The surface this binder covered was a patch of strands and neighbouring helices, with aromatic and aliphatic side chains flanked by charged ones. It belonged to a nucleotidyltransferase domain-containing protein from Synechococcales.

The target sequence was: MAALSTLGRIRQARHESWLADLRRKTEEVGQACVKQGIGIEQVLLFGSRARGDFDGHSDVDLIAVGTTQQDAEAVADALADAHLGDDLIAMSRESWQRKARASHPTWRATFSEAVPIFQRGS

The starting minibinder, of 70 residues, was: QNIYEAAYSLLEELKSELEEYQKKEGLSRSEVVAEFKFARIAFLKNNPGLSEEERKRVTEIFGESLINFL

Here is the predicted structure of the unmutated complex.
């Protein structure tokens, strides 16, 4: 089995660095939300960027999970203000839990590849 | 099964789920909008090989379904 090509290794290193930077920036936003009393629970990355099979023009898709829908929307607004994420999805804890338990293949694929990048209390 | 049939399949399951939850707990308009947005984005991300035309039509299908649900 041949090793990854030189271009393949460069892309993977850039992805890892990019993800580390995204986690760092999202942690700052998440802690600010906590300090403001916004009910942030977690932020997740999904789609091609979560899978690592993207190019530099791929969308950055984030899910903001909050205790209530209003909390989730406040988190999404905070992420947008920090210029994090292209598509920002705001989900209440209850809506998120319903999707986590859904059987449809679309949800199973989405949840299997989603990457937590912020978790409250971590 | 073509891509549009797959989109309608997801939307039928979503609508059925939301109707049941809406009857039991109530849903705000913003919660409904968020549910359809998430479904659209998840669907498109799980089907990355679509043409620009197909992506546009899928987006229209999800948007029309949201409007009709509301």
């Amino acid at each position: 089995m041949a090793a990854l090509s030189t271009l393949g290794r460069i892309r993977q290193a850039r992805h890892e660095s990019w993800l580390a930077d995204l986690r760092r920036k999202t942690e700052e936003v998440g802690q600010a939300c906590v300090k403001q009393g916004i009910g942030i629970e977690q932020v997740l990355l999904f789609g091609s960027r979560a899978r690592g099979d993207f190019d530099g023009h791929s969308d950055v898709d984030l899910i903001a999970v909050g205790t209530t829908q209003q909390d989730a929307e406040a988190v999404a607004d905070a992420l947008a203000d920090a210029h994090l994420g292209d598509d920002l999805i705001a989900m209440s804890r209850e809506s998120w839990q319903r999707k986590a338990r859904a059987s449809h293949p679309t949800w199973r694929a989405t949840f299997s590849e989603a990457v937590p990048i912020f978790q409250r209390g971590s | 099964q073509n891509i549009y049939e797959a989109a309608y399949s997801l939307l039928e399951e979503l609508k059925s789920e939301l109707e049941e939850y809406q009857k039991k707990e109530g849903l705000s308009r913003s919660e409904v909008v968020a549910e359809f947005k998430f479904a659209r984005i998840a669907f498109l991300k799980n089907n990355p090989g679509l043409s620009e035309e197909e992506r546009k039509r899928v987006t229209e299908i999800f948007g029309e379904s949201l409007i009709n649900f509301l």

All structures and binding effects here were computed, not measured, so however plausible, they remain predictions. Throughout, mutated residues are the binder's, and the partners they touch are the target's.

We begin with Ile41→Leu, in the binder's second helix, where isoleucine lay against Phe46, Asp87 and Ile89. The mutation was predicted to weaken binding. Leucine kept Phe46 and reached Asp61 but left the other partners, suggesting that branching mattered even between equally sized side chains.

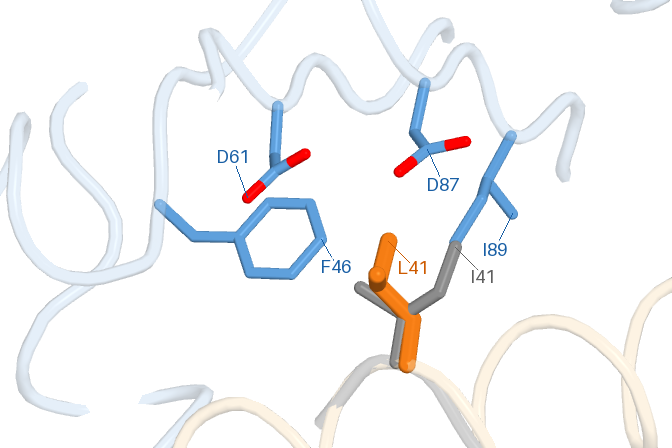
Ile41→Leu is shown with the old side chain gray, the new one orange, and target Phe46, Asp61, Asp87 and Ile89 blue. Only one of the repeated predictions is pictured each time, with dashes for its possible hydrogen bonds; the description keeps to bonds found in a majority of the models.

Next came Glu17→Asp + Ala34→Ser + Asn46→Gln. In the first helix, Glu17 formed salt bridges with Arg98 and Lys99. In the second, Ala34 grazed Gln69, Ala90 and Met91, and Asn46 hydrogen-bonded to Thr110 and the Thr106 backbone. The combination was predicted to strengthen binding and became the parent, the design on which further mutants were built. Asp17 kept both bridges, Ser34 bonded to Gln69 and the Ala90 backbone, and Gln46 reached Ala109 and bonded to Glu113. These hydrogen bonds may have outweighed the loss of binder Lys45's bridge to Asp59, though no mutation was isolated.

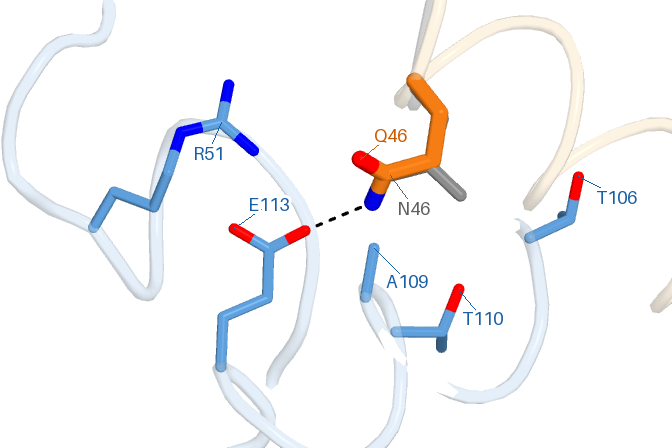
Asn46→Gln is shown with target Thr106, Ala109, Thr110 and Glu113.

In Ser9→Asp + Lys15→Thr + Ile41→Leu, the serine had bonded to His104, the lysine had no stable partner, and the isoleucine had touched Phe46, Asp61, Asp87 and Ile89. Predicted binding was essentially unchanged, and the parent stayed. Asp9 and Thr15 made no lasting contact. This time leucine retained Asp87 and Ile89, perhaps explaining why it was tolerated.

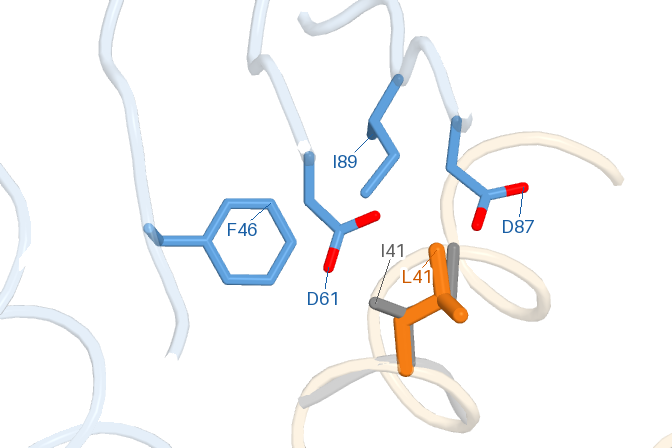
Ile41→Leu is shown with target Phe46, Asp61, Asp87 and Ile89.

Now consider Leu10→Phe + Phe38→Leu + Gln46→Asn. Leu10, in the first helix, rested on His104, Thr106 and Trp107, and Gln46 bonded to Glu113. Phe38, in the second helix, sat in a pocket that included Ile63, Ile89, Met91, Trp96 and Trp107. This set was predicted to weaken binding. Phe10 kept the same partners, but Leu38 lost Ile63, Trp96 and Thr110, and Asn46 lost Glu113. An underfilled pocket was one likely cause.

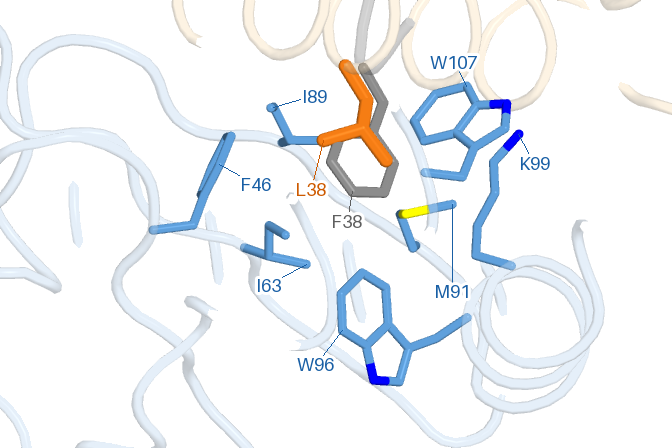
Phe38→Leu is shown among target Ile63, Ile89, Met91, Trp96 and Trp107.

Glu13→Pro + Asp17→Leu + Phe43→Trp changed residues that, respectively, leaned on His104, paired with Arg98 and Lys99, and brushed Thr106. Binding was predicted to weaken sharply. Pro13 and Trp43 made only glancing contact, and Leu17 had no steady partner. Proline probably disturbed the first helix, while leucine could not pair with positive charges.

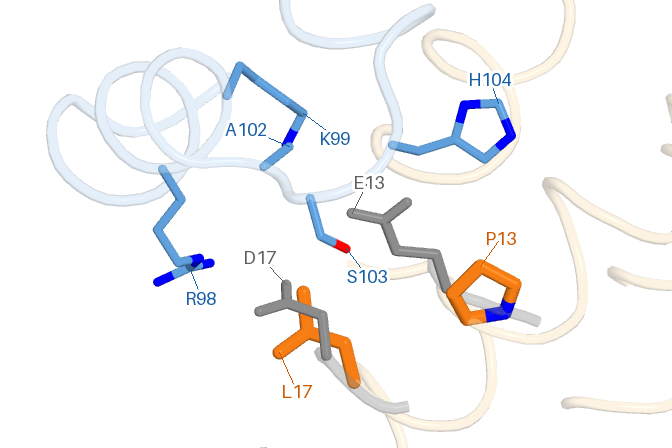
Glu13→Pro + Asp17→Leu is shown with target Arg98, Lys99 and His104.

Tyr21→Ala removed a first-helix ring that lay against Glu94 and Arg98 and hydrogen-bonded to the glutamate. It was predicted to strengthen binding, and this mutant became the parent. Alanine still touched Arg98. Elsewhere on the binder, Leu10 gained a backbone hydrogen bond to His104 and Glu13 bonded to Ser103 and His104, although Asp17 lost its salt bridges. Removing bulk may have let the helix settle differently.

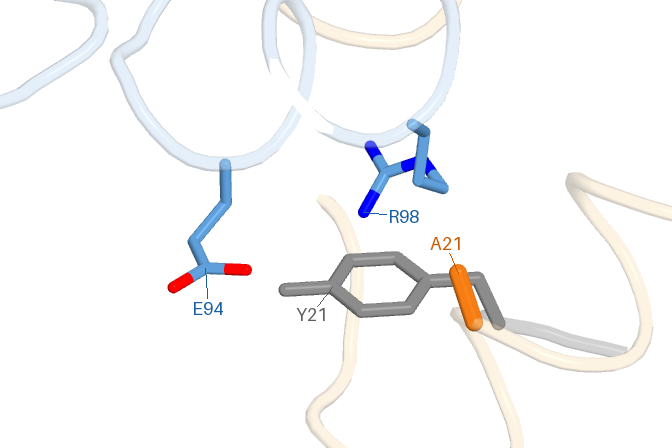
Tyr21→Ala is shown beside target Glu94 and Arg98.

Then came Leu14→Trp + Lys45→His + Gln46→Val. In this parent, Leu14 skimmed Lys99, Lys45 bridged to Asp59 and Asp61, and Gln46 bonded to Glu113. Together the mutations were predicted to weaken binding greatly. Trp14 found Trp107, His45 lay on Phe46 and Gly47, and Val46 touched Thr106. The new packing apparently could not replace polar links to the target's acidic residues.

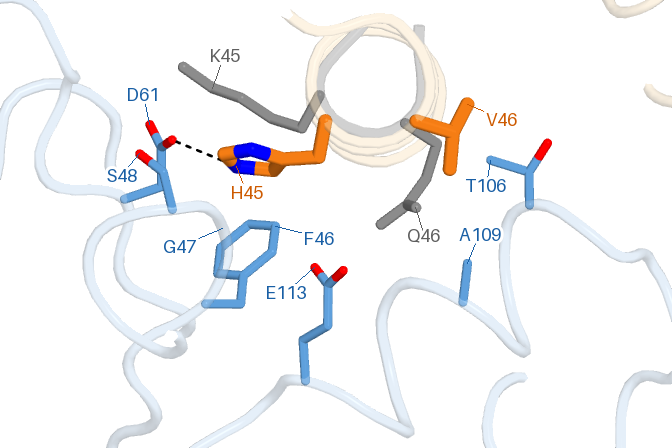
Lys45→His + Gln46→Val is shown with target Phe46, Gly47, Asp61, Thr106 and Glu113.

Ser34→Pro + Glu35→Lys + Lys37→Glu fell within the second helix. Ser34 had bonded to Gln69 and Ala90, Glu35 to Ser95 and both Arg98 and Lys99, and Lys37 to the Leu88 backbone. The prediction was for much weaker binding. None of the new residues held a contact. Proline may have strained the helix, and Lys35 was probably repelled by the basic pair.

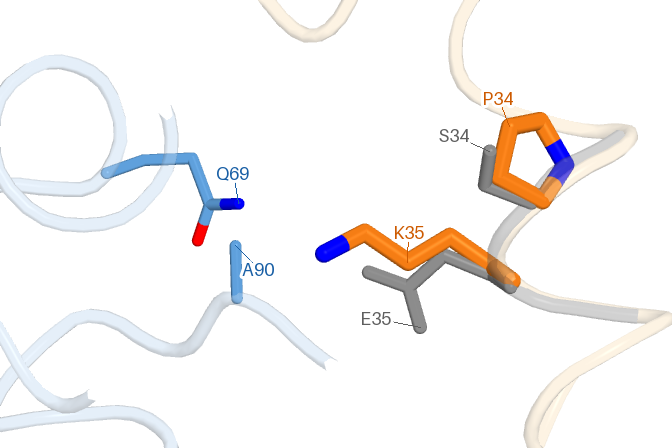
Glu35→Lys + Ser34→Pro is shown near target Gln69 and Ala90, with the old binder laid onto the new pose.

With Leu10→Ser + Leu27→Asp + Lys37→Ile, the contacts at stake were Leu10's with His104, Thr106 and Trp107, loop residue Leu27's faint one with Arg98, and Lys37's bond to Leu88. These changes were predicted to weaken binding severely. The binder could not be placed reliably, so there were no new contacts to read. Losing nonpolar cover over the target's Trp107 was one possible cause.

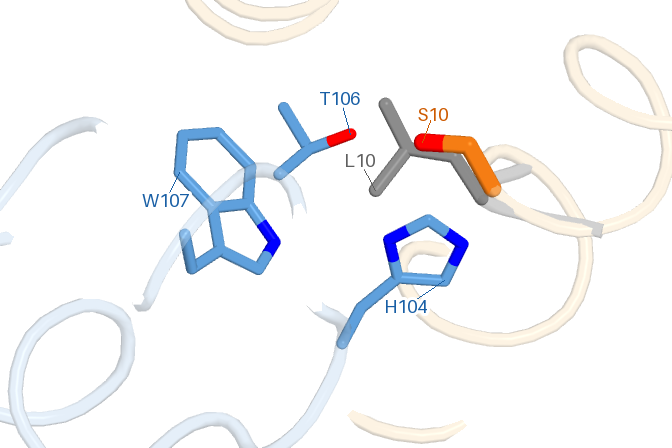
Leu10→Ser is overlaid on the parent's pose beside target His104, Thr106 and Trp107.

Another mutant carried Glu31→Asp + Phe38→Tyr + Ala39→Glu. Glu31 had touched Gln69 and bonded to Ser92, Phe38 had filled the pocket, and Ala39 had sat against Trp107. Predicted binding weakened drastically, and no trustworthy arrangement emerged. A hydroxyl and a carboxylate would both be costly to bury on this nonpolar surface, which may account for the result.

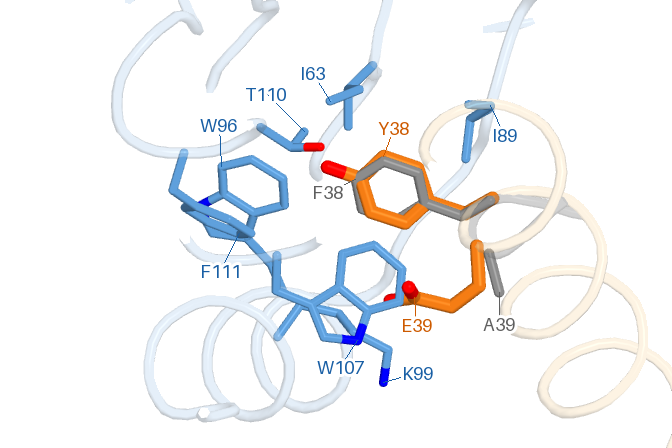
Phe38→Tyr + Ala39→Glu is overlaid on the parent's pose among target Ile63, Trp96, Trp107 and Phe111.

Leu10→Phe + Glu13→Phe + Glu25→Ser lay along the first helix. Leu10 had covered His104, Thr106 and Trp107, Glu13 had bonded to Ser103 and His104, and Glu25 had bridged to Arg98 while close to the like-charged Glu94. The trio was predicted to strengthen binding and was carried forward as the parent. Phe10 kept leucine's packing partners, Phe13 spread over Ala102, His104 and Trp107, and Ser25 only grazed Glu94. Binder Asp17 also regained its salt bridges. Aromatic packing and reduced repulsion could both have contributed.

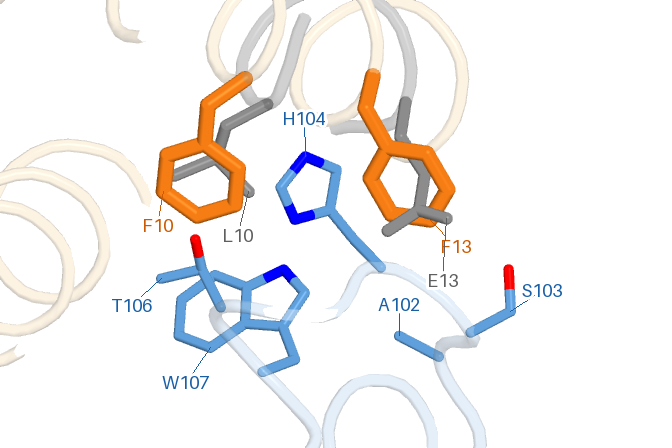
Glu13→Phe + Leu10→Phe is shown with target Ala102, His104, Thr106 and Trp107.

Ser30→Tyr replaced a serine, early in the second helix, that hydrogen-bonded to Glu73. This mutation was predicted to weaken binding. Tyrosine found no stable partner, and binder Ser34 lost its bond to Gln69. The ring probably carried its hydroxyl too far out to stand in for serine's.

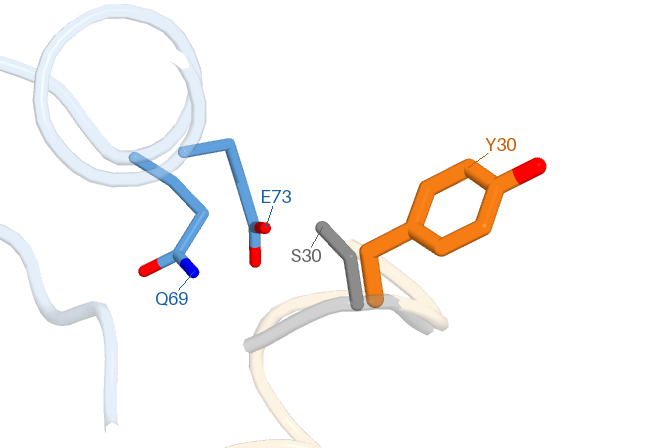
Ser30→Tyr is shown beside target Gln69 and Glu73.

In Leu27→Lys + Glu35→Lys + Gln46→Ile, the leucine had brushed Arg98, the glutamate had paired with Arg98 and Lys99, and the glutamine had met Ala109 and Glu113. Binding was predicted to weaken steeply, with no dependable placement of the binder. As before, a lysine facing the target's basic pair was a likely culprit, though it was never tested alone.

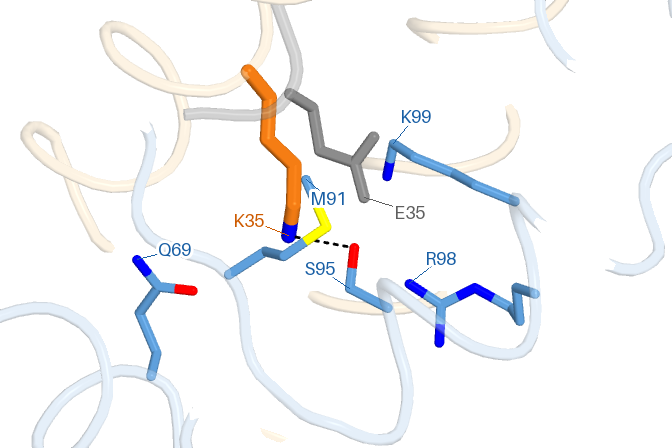
Glu35→Lys is overlaid on the parent's pose near target Ser95, Arg98 and Lys99.

Take Ser25→Arg + Glu31→Leu + Ala42→Val. Ser25 had scarcely reached Glu94, Glu31 had rested on Gln69, and Ala42 had nestled against Trp107 and Thr110. The mutations were predicted to weaken binding by a wide margin. Arg25 bridged to Glu94 but approached the like-charged Arg98, while Leu31 and Val42 kept the old partners. The contacts did not settle the cause, though repulsion or crowding by valine was plausible.

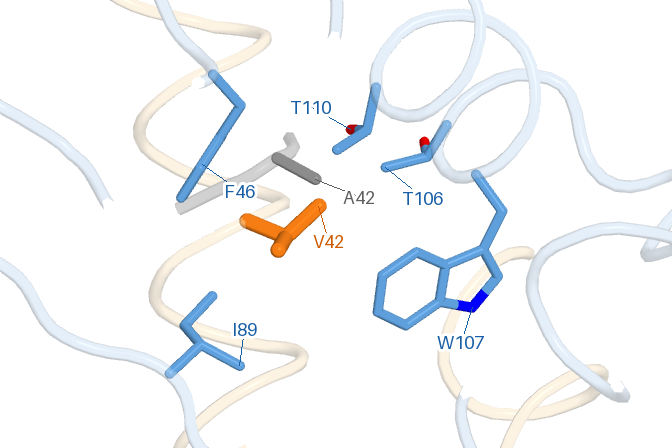
Ala42→Val is shown among target Phe46, Ile89, Trp107 and Thr110.

Asp17→Thr + Lys37→Tyr + Phe38→Leu altered the aspartate paired with Arg98 and Lys99, the lysine on Leu88 and Ile89, and the ring in the pocket. Far weaker binding was predicted. Tyr37 gained a hydrogen bond to Asp87, but Thr17 formed no salt bridges and Leu38 missed Trp96, Thr110 and Phe111. Leucine again seemed too small for the pocket.

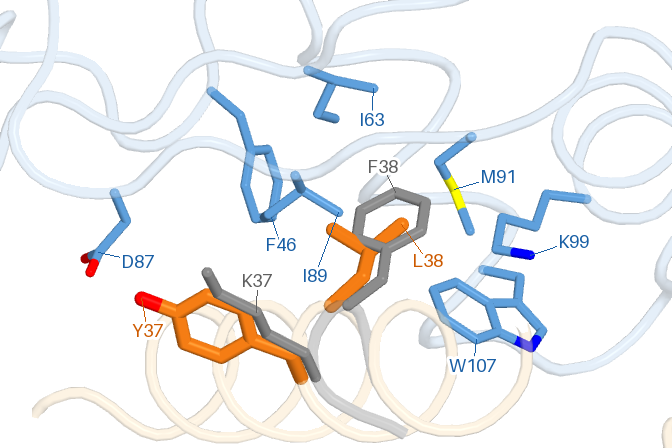
Phe38→Leu + Lys37→Tyr is shown with target Ile63, Asp87, Ile89, Met91 and Trp107.

Glu35→Trp + Phe38→Val + Gln46→Leu replaced the glutamate bridging Arg98 and Lys99, the pocket's phenylalanine, and the glutamine bonded to Glu113. This was predicted to weaken binding greatly. Trp35 lay across Met91, Ser95 and Lys99, Val38 reached only Ile89, Met91 and Trp107, and Leu46 touched Thr106. Lost charge pairing and a partly empty pocket probably compounded each other.

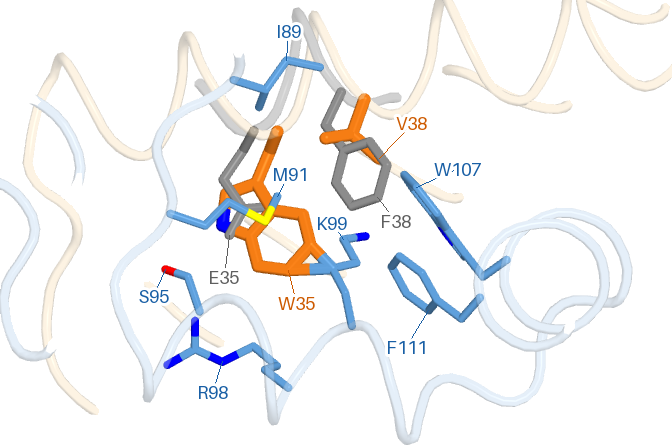
Phe38→Val + Glu35→Trp is shown with target Ile89, Met91, Arg98, Lys99 and Trp107.

The best design overall therefore carried Leu10→Phe + Glu13→Phe + Glu17→Asp + Tyr21→Ala + Glu25→Ser + Ala34→Ser + Asn46→Gln. It was predicted to bind far more strongly than the start, through a confidently modelled interface.

Its sequence was: QNIYEAAYSFLEFLKSDLEEAQKKSGLSRSEVVSEFKFARIAFLKQNPGLSEEERKRVTEIFGESLINFL

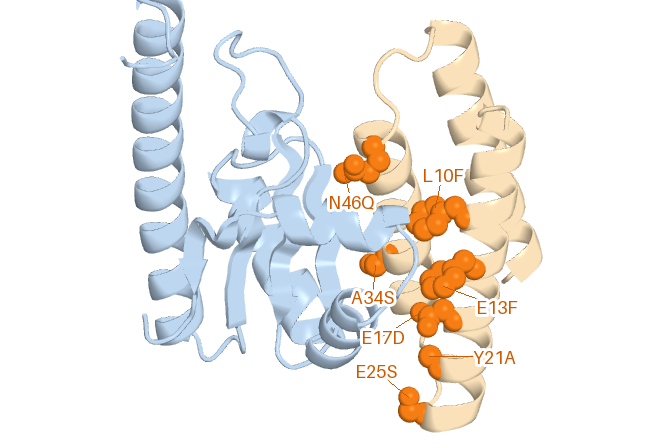
The whole final complex is shown with the target pale blue, the binder pale orange, and side chains that differ from the start as orange spheres.

So what did this target want from a binder? The predictions favored a nonpolar centre: binder Phe38 in the pocket, isoleucine at 41, alanines at 39 and 42, and aromatic rings at 10 and 13 over the target's His104 and Trp107. Around it they favored acids at binder positions 17 and 35 facing Arg98 and Lys99, lysines at 37 and 45 for the Leu88 backbone and Asp61, hydrogen-bonding serines at 30 and 34, glutamine at 46 for Glu113, and small residues at 21 and 25.

They disfavored helical prolines, a smaller or more polar residue at 38, positive charge at 35, and tyrosine's bulk at 21 or 30. Only positions 21, 30 and 41 were changed alone, so the other preferences remained inferences from mutations made together.